Student: This site puts a cluster of acidic loop residues beside helices bearing aromatic and aliphatic side chains. How does a nanobody satisfy buried charge and greasy surface at once? The target is a bacterial plasmid pRiA4b Orf3-like domain-containing protein.

Target sequence: MKSYIIRIELEHSDPLVWRKVVMPAGATFNMLHDIVQQVSNFQSGYPSEGYHLFEFDLTEDGIRVTNDEEAYQEHQHFKKNKKMFAERLKNMEPKHKKYEEAYQERLSLVVRKPSSIKMDEFLEKHRELVYNYDFGDGWQFRIKLETIVDDYYFGFPTLLDGAETAPPEDVGGIPGFYEFLRIYRDKKHAEHKEIKDWADSQYFIEYDPDATNSQLKSRMYKKTEWDKIHHENYKVIEDKYRKN

Starting nanobody: QVQLQESGGGLVQAGGSLRLSCAASGSTSRIQYMGWYRQAPGKEREFVAGIASVGGTLYADSVKGRFTISRDNAKNTVYLQMNSLKPEDTAVYYCAVALKLLAFLLGGSIEDIDYWGQGTQVTVSS

Structure prediction before any mutation:
């Protein structure tokens, strides 16, 4: 089956937090979002969908892919009121024009719902996608296409390799993450118990590829292209990438 | 969007007690930290007490042993029990919410607070 080997990297992490995943073709951007959630410690994947806002940046294509309903309404308002926005920019004081131009350029991007658009053509065209998650914490991931293969037979993704523990939800971005880890890993720290209890409340785990693969397999992708693959290949128990 | 409603302030004699309440409404499921801060006239706002969503507590040295922070998760309400009040405790007391654990990790850092209440006056007479 046509499949992608991708590398998912957390920007600004040091040591680098990364995951290498094989996935079937035919995924929507919502399914790609779910993979990023499942290979990390975030809580906006199935079944908790819509906990935080996310976006795939397709600016080169004139598109934003996001679960942000307000972004959709803002684009529609801009499109319906182009004359008003053009007049506002024309009358803007020169020192503010640059910022207003950038703002209107962003409003002009077509907003697509993640479940309404497949990732295949954009991943293949760009070889890299940018995924922004939780605009308060400012998590940014680069998703790099490493290889296209045709000998993966499962209707779910498989983690092939990776490194480093991924951040928990709502920790406060990169600075919060490393302060959290320092306390979490130090059983003698005065706050260790509280931080461990906090982490446990959201099922945070240190990097565990076997646990990750169990989650990826158990995430039933019903009513998707992958569900069709799963039904067609239900007798496959292993391939060169995965033992069922 | 979190809204905060404070209550319980007032005038009390030194050695007395007050209990402040702060009820949070709106998008409360994402709250990671709630705290109490205070500002006396002519001074900077300062940390008093804080509580992480799962119960970890922090106190300023000046209030340890006298003040107790607690939380009712079912009501999204935080309480500050203030005992053995001193004239130095006179201030406007502000409820605060953070959506990120970083506020707790940095000892109740003001820079990491997302939402503030309107404040309630506490006056301790000598």
């Amino acid at each position: 089956m046509k499949s992608y080997i991708i590398r998912i990297e957390l920007e600004h992490s040091d040591p680098l937090v990364w995951r290498k995943v094989v996935m079937p073709a035919g995924a929507t951007f919502n399914m790609l979002h779910d993979i990023v959630q499942q290979v990390s410690n975030f809580q906006s994947g199935y079944p908790s969908e819509g906990y935080h806002l996310f976006e795939f940046d397709l600016t080169e294509d004139g598109i934003r892919v996001t679960n942000d309903e307000e972004a959709y309404q803002e684009h529609q308002h801009f499109k319906k009121n182009k004359k008003m926005f053009a007049e506002r920019l024309k009358n803007m004081e020169p020192k503010h024009k640059k910022y207003e131009e950038a703002y209107q350029e962003r409003l002009s991007l077509v907003v697509r719902k993640p479940s309404s658009i497949k990732m295949d053509e954009f991943l293949e065209k760009h070889r890299e996608l940018v995924y922004n998650y939780d605009f308060g914490d400012g998590w940014q991931f680069r998703i790099k296409l490493e290889t296209i293969v045709d000998d993966y037979y499962f209707g779910f993704p498989t983690l092939l390799d990776g490194a480093e523990t991924a951040p928990p939800e709502d920790v406060g971005g990169i600075p919060g993450f490393y302060e959290f880890l320092r306390i979490y890993r130090d059983k003698k720290h005065a706050e260790h118990k509280e931080i461990k209890d906090w982490a446990d409340s959201q099922y945070f785990i240190e990097y565990d590829p076997d646990a990750t693969n169990s989650q990826l397999k158990s995430r039933m992708y019903k009513k998707t292209e992958w569900d069709k693959i799963h039904h067609e290949n239900y007798k496959v128990i292993e391939d060169k990438y995965r033992k069922n | 969007q979190v809204q905060l409603q404070e209550s319980g302030g007032g005038l009390v004699q030194a050695g007395g007690s007050l209990r402040l309440s702060c009820a949070a409404s709106g998008s409360t499921s994402r709250i990671q930290y709630m705290g109490w801060y205070r500002q006396a006239p002519g001074k900077e706002r300062e940390f008093v007490a804080g509580i992480a969503s799962v119960g970890g507590t922090l106190y300023a040295d000046s209030v340890k042993g006298r003040f107790t922070i607690s939380r009712d998760n079912a009501k999204n309400t935080v309480y500050l029990q203030m005992n053995s009040l001193k004239p130095e405790d006179t201030a406007v007391y502000y409820c605060a919410v953070a959506l990120k654990l970083l506020a707790f990790l940095l000892g109740g850092s003001i820079e990491d607070i997302d939402y503030w209440g309107q404040g309630t006056q506490v006056t301790v007479s000598s």

Tutor: The structures here are models, so every outcome and binding effect is a prediction, not a measurement. Numbering runs sequentially along each chain, without an antibody scheme. The target's loops present Y51, H52, D134, D137 and D170 to G172, and its helices present F180, I195 and W198, among others. The binder approaches with all three CDRs.

Student: What does L102P do in the binder's CDR3?

Tutor: It is predicted to be severely damaging. L102 makes a backbone-to-backbone hydrogen bond with target V171, whereas the proline variant has no reliable docked position. Proline lacks an amide hydrogen and restricts the backbone, so it probably disrupts this pairing. The starting design remains the current lead.

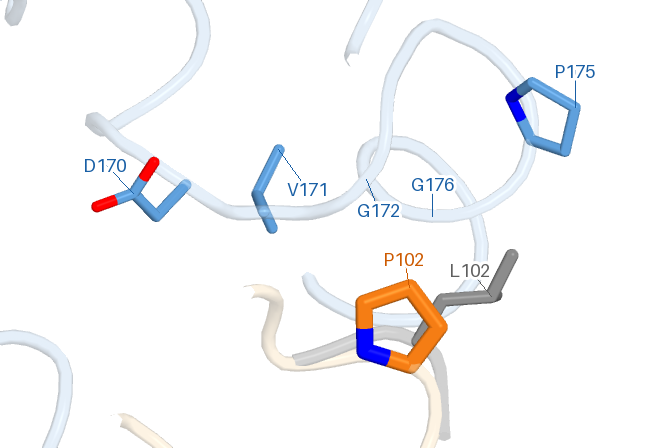
L102P near target D170, V171 and G172, with the old side chain gray, the new one orange and target residues blue. Here and below, any dashes link polar atoms that lie close in one sampled model; the text follows the consensus of the predictions, so the two can differ.

Student: And K100S, in the same loop?

Tutor: That substitution is also predicted to be highly damaging. Binder K100 forms salt bridges with target D134, D137 and D170 and lies against G172. With serine, the complex cannot be modeled confidently. A short, neutral side chain presumably can neither reach the carboxylates nor offset their charge.

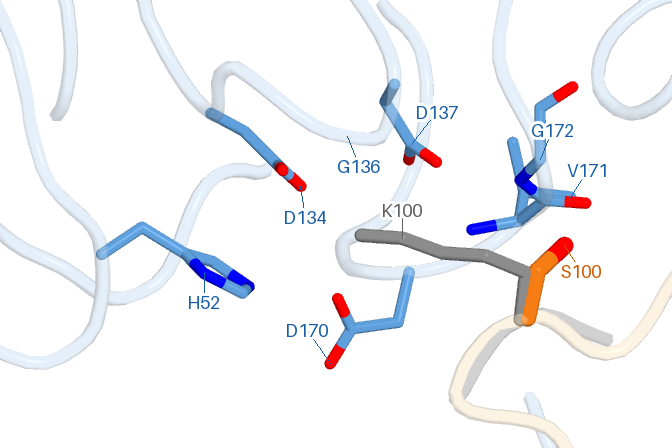
K100S laid onto the earlier design's pose, near target D134, D137 and D170.

Student: How about R30P in CDR1 with L105P in CDR3?

Tutor: The pair is predicted to be very damaging. Binder R30 hydrogen-bonds to the backbone of target Y51 and rests against Y51 and H52, while binder L105 covers target G176, E179, F180 and I195. The variant has no dependable pose. Lost contacts or distorted loops could be responsible, and neither proline can be blamed individually.

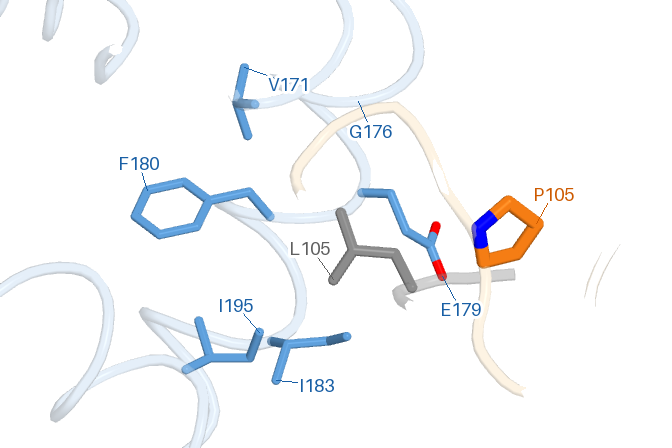
L105P laid onto the earlier design's pose, near target G176, E179, F180 and I195.

Student: What comes of V54T in CDR2 with E111D in CDR3?

Tutor: Together they are predicted to be advantageous, and this variant becomes the current lead. V54 lies against target D197 and W198; the similarly shaped but more polar threonine keeps the W198 contact. Binder position 111 has no lasting target contact with either acid. The contacts do not explain the gain, and I cannot assign it to either substitution.

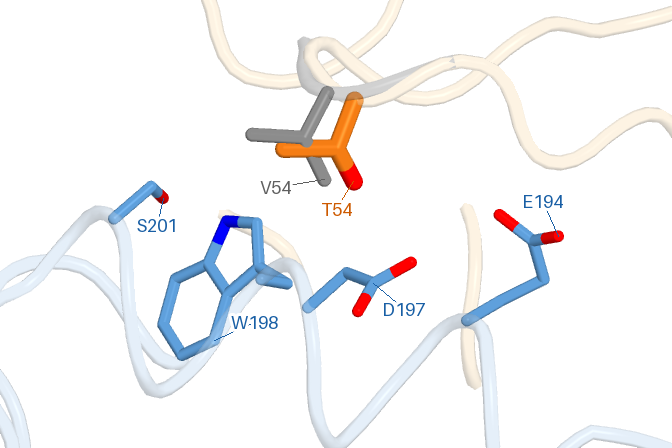
V54T beside target D197 and W198.

Student: What if CDR3 takes F104L?

Tutor: The change is predicted to be strongly damaging. Binder F104 leans on target I195, and with leucine the binding arrangement becomes uncertain. Both residues are hydrophobic, so I infer that the ring's size or flat shape matters, either against the helix or in supporting CDR3.

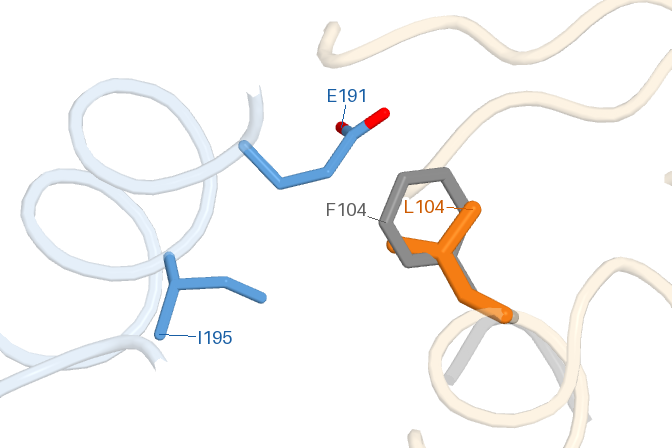
F104L beside target E191 and I195.

Student: And L106R, further along CDR3?

Tutor: This one is predicted to be advantageous and is carried into the current lead. Neither leucine nor arginine contacts the target consistently, although binder L102 now rests against target G172. Arginine might adjust the loop or complement the acidic surroundings from a distance, but no direct interaction accounts for the result.

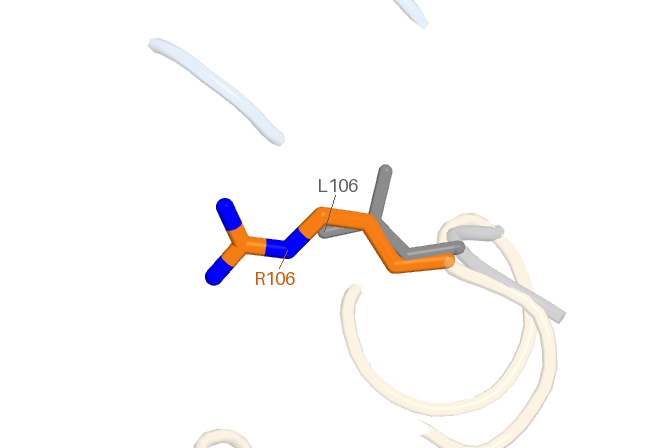
L106R, with no target residue close enough to be drawn.

Student: What about T54K in CDR2 combined with K100L in CDR3?

Tutor: That combination is predicted to be severely damaging. The current lead has T54 against target W198 and K100 among the target's aspartates; the variant has no trustworthy placement. Leucine cannot form salt bridges, so losing the charge at 100 is a plausible cause, consistent with K100S. The lysine at 54 may contribute too, but its effect is not isolated.

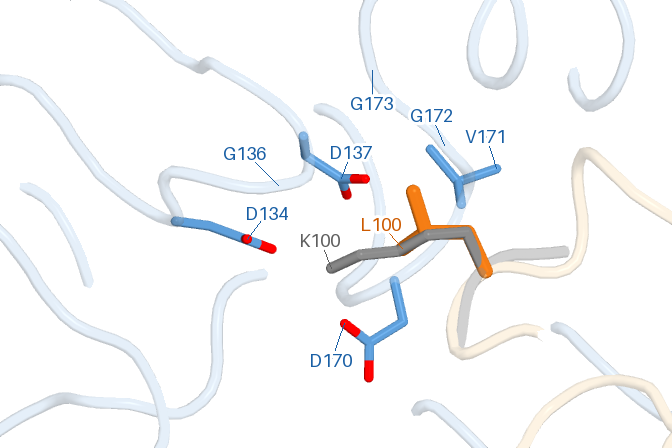
K100L laid onto the earlier design's pose, near target D134, D137 and D170.

Student: What happens with T54V alone?

Tutor: The reversal is predicted to be tolerated, with essentially no change, so the current lead keeps threonine. Either side chain touches target W198, suggesting that the hydroxyl adds little. That hints that E111D matters in the earlier pair, though the comparison is imperfect because R106 is now present.

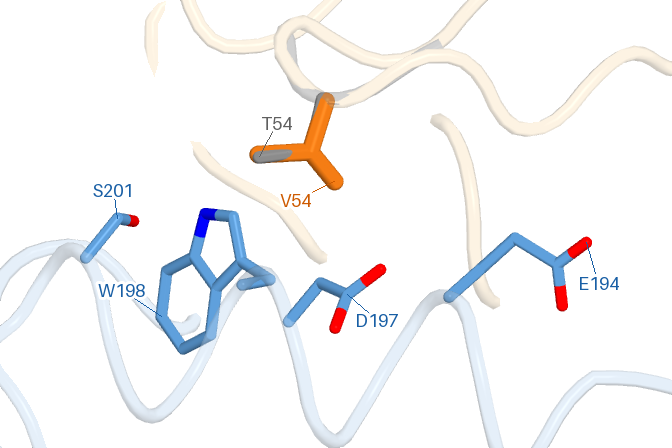
T54V near target D197 and W198.

Student: How does CDR3 respond to L101Y with L105V?

Tutor: Together these are predicted to be highly damaging. Binder L101 pairs its backbone with target D170 and fits its side chain against V171 and W198, while binder L105 meets G176, E179 and F180. The variant cannot be docked with confidence. Tyrosine may crowd one position and valine may underfill the other, but their effects cannot be separated.

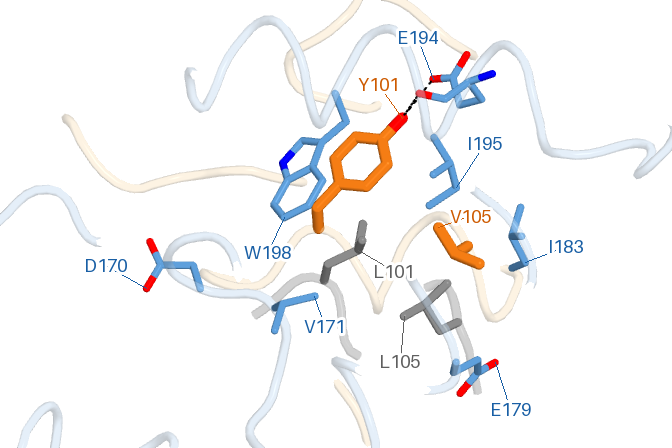
L101Y and L105V near target D170, V171, E179, I195 and W198.

Student: And L99F, also in CDR3?

Tutor: It is predicted to be damaging, though less so than the preceding pair. Leucine and phenylalanine both only graze target D170, so the contacts offer no explanation. The bigger ring might disturb the loop just before binder K100.

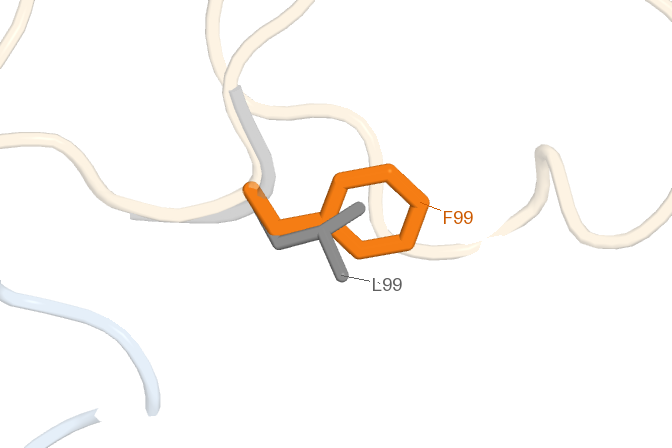
L99F, with no target residue near enough to be shown.

Student: What does G55H do in CDR2?

Tutor: Histidine is predicted to be tolerated, leaving the design about level with the current lead, which keeps glycine. Both residues merely brush target E194. Elsewhere, binder R30 picks up contact with target H52, without an overall benefit. Position 55 seems peripheral enough to accept a ring without making use of it.

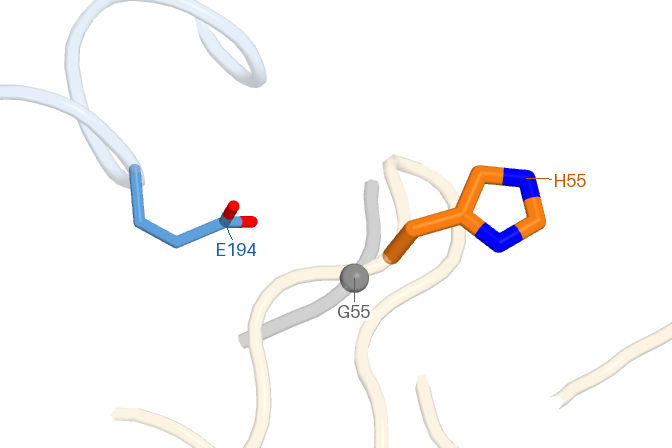
G55H near target E194.

Student: And A52I, in that same loop?

Tutor: It is predicted to be strongly advantageous, and the variant becomes the current lead. Alanine makes no consistent target contact, whereas isoleucine reaches W198. Binder L101 also gains contact with target I195, while binder L102 loses contact with target G176. The larger nonpolar side chain probably fills space beside the tryptophan and helps seat CDR3 against that helix.

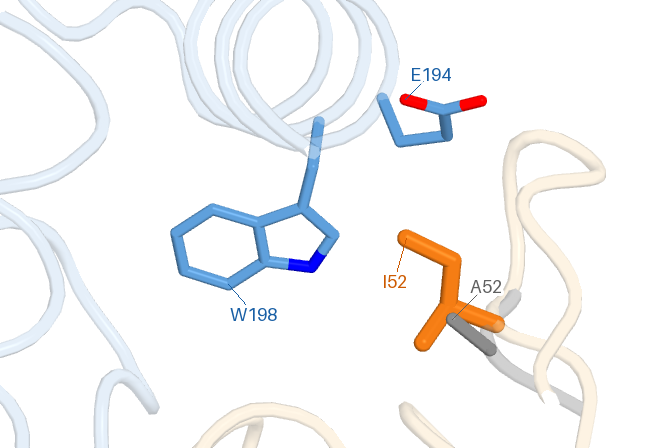
A52I beside target E194 and W198.

Student: What about Q32K in CDR1?

Tutor: That substitution is predicted to be very damaging. Binder Q32 hydrogen-bonds to target D170 and W198 and lies against both. Lysine makes a salt bridge with D170 and a hydrogen bond to target Y51, but gives up W198, and binder R30 no longer rests against Y51. Glutamine's amide can both donate and accept hydrogen bonds, which probably suits it to linking the acidic loop with the tryptophan. A new salt bridge apparently does not compensate, perhaps because K100 already serves D170.

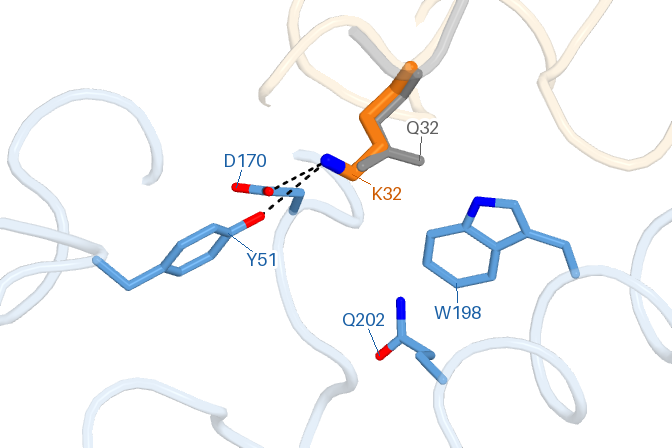
Q32K among target Y51, D170, W198 and Q202.

Student: How does T54S fare in CDR2?

Tutor: Serine is predicted to be tolerated, with no appreciable change, and is not carried forward. In the current lead, T54 touches target D197 and W198. Serine loses D197, stays against W198 and hydrogen-bonds to its backbone. These differences may cancel, and valine, threonine and serine all appear workable here.

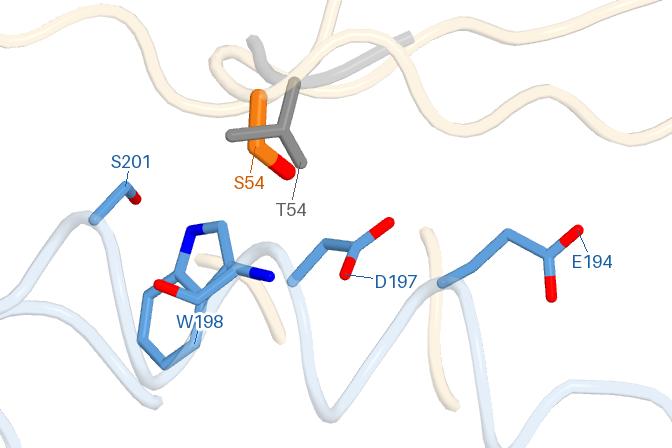
T54S near target D197 and W198.

Student: Which design is best overall?

Tutor: The one carrying A52I, V54T, L106R and E111D. It is predicted to be far better than the start, and its modeled interface is confident.

Final nanobody: QVQLQESGGGLVQAGGSLRLSCAASGSTSRIQYMGWYRQAPGKEREFVAGIISTGGTLYADSVKGRFTISRDNAKNTVYLQMNSLKPEDTAVYYCAVALKLLAFLRGGSIDDIDYWGQGTQVTVSS

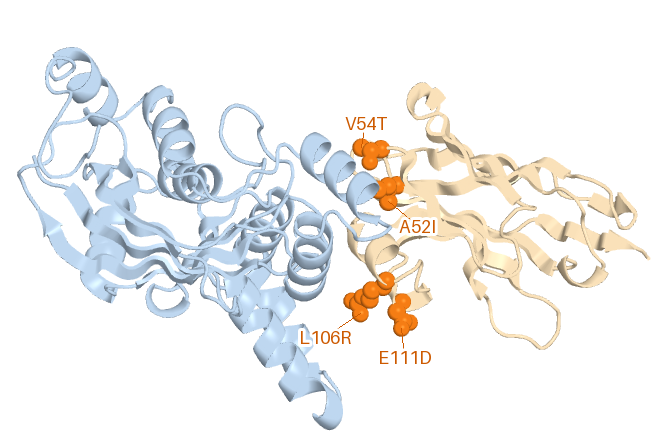
The whole final complex, with the target pale blue, the binder pale orange and side chains that differ from the start as orange spheres.

Student: So what does this target want from a binder?

Tutor: The predictions favor a long, positive side chain at binder position 100, facing target D134, D137 and D170, and a backbone at 101 and 102 that can pair with target D170 and V171. Around these they favor closely fitted hydrophobic residues: I52 against target W198, L101 against V171, I195 and W198, and F104 against I195. Binder L105 covers the F180 region and R30 meets Y51, though these two, like L101, are changed only in pairs. A neutral amide at 32 links target D170 and W198. Position 54 accepts several small side chains and 55 accepts histidine, while R106 and D111 are retained without a direct contact to explain them.

The predictions argue against removing the charge at 100, putting proline at 102, shrinking F104 to leucine, enlarging L99 to phenylalanine, or placing lysine at 32 simply because an aspartate is nearby.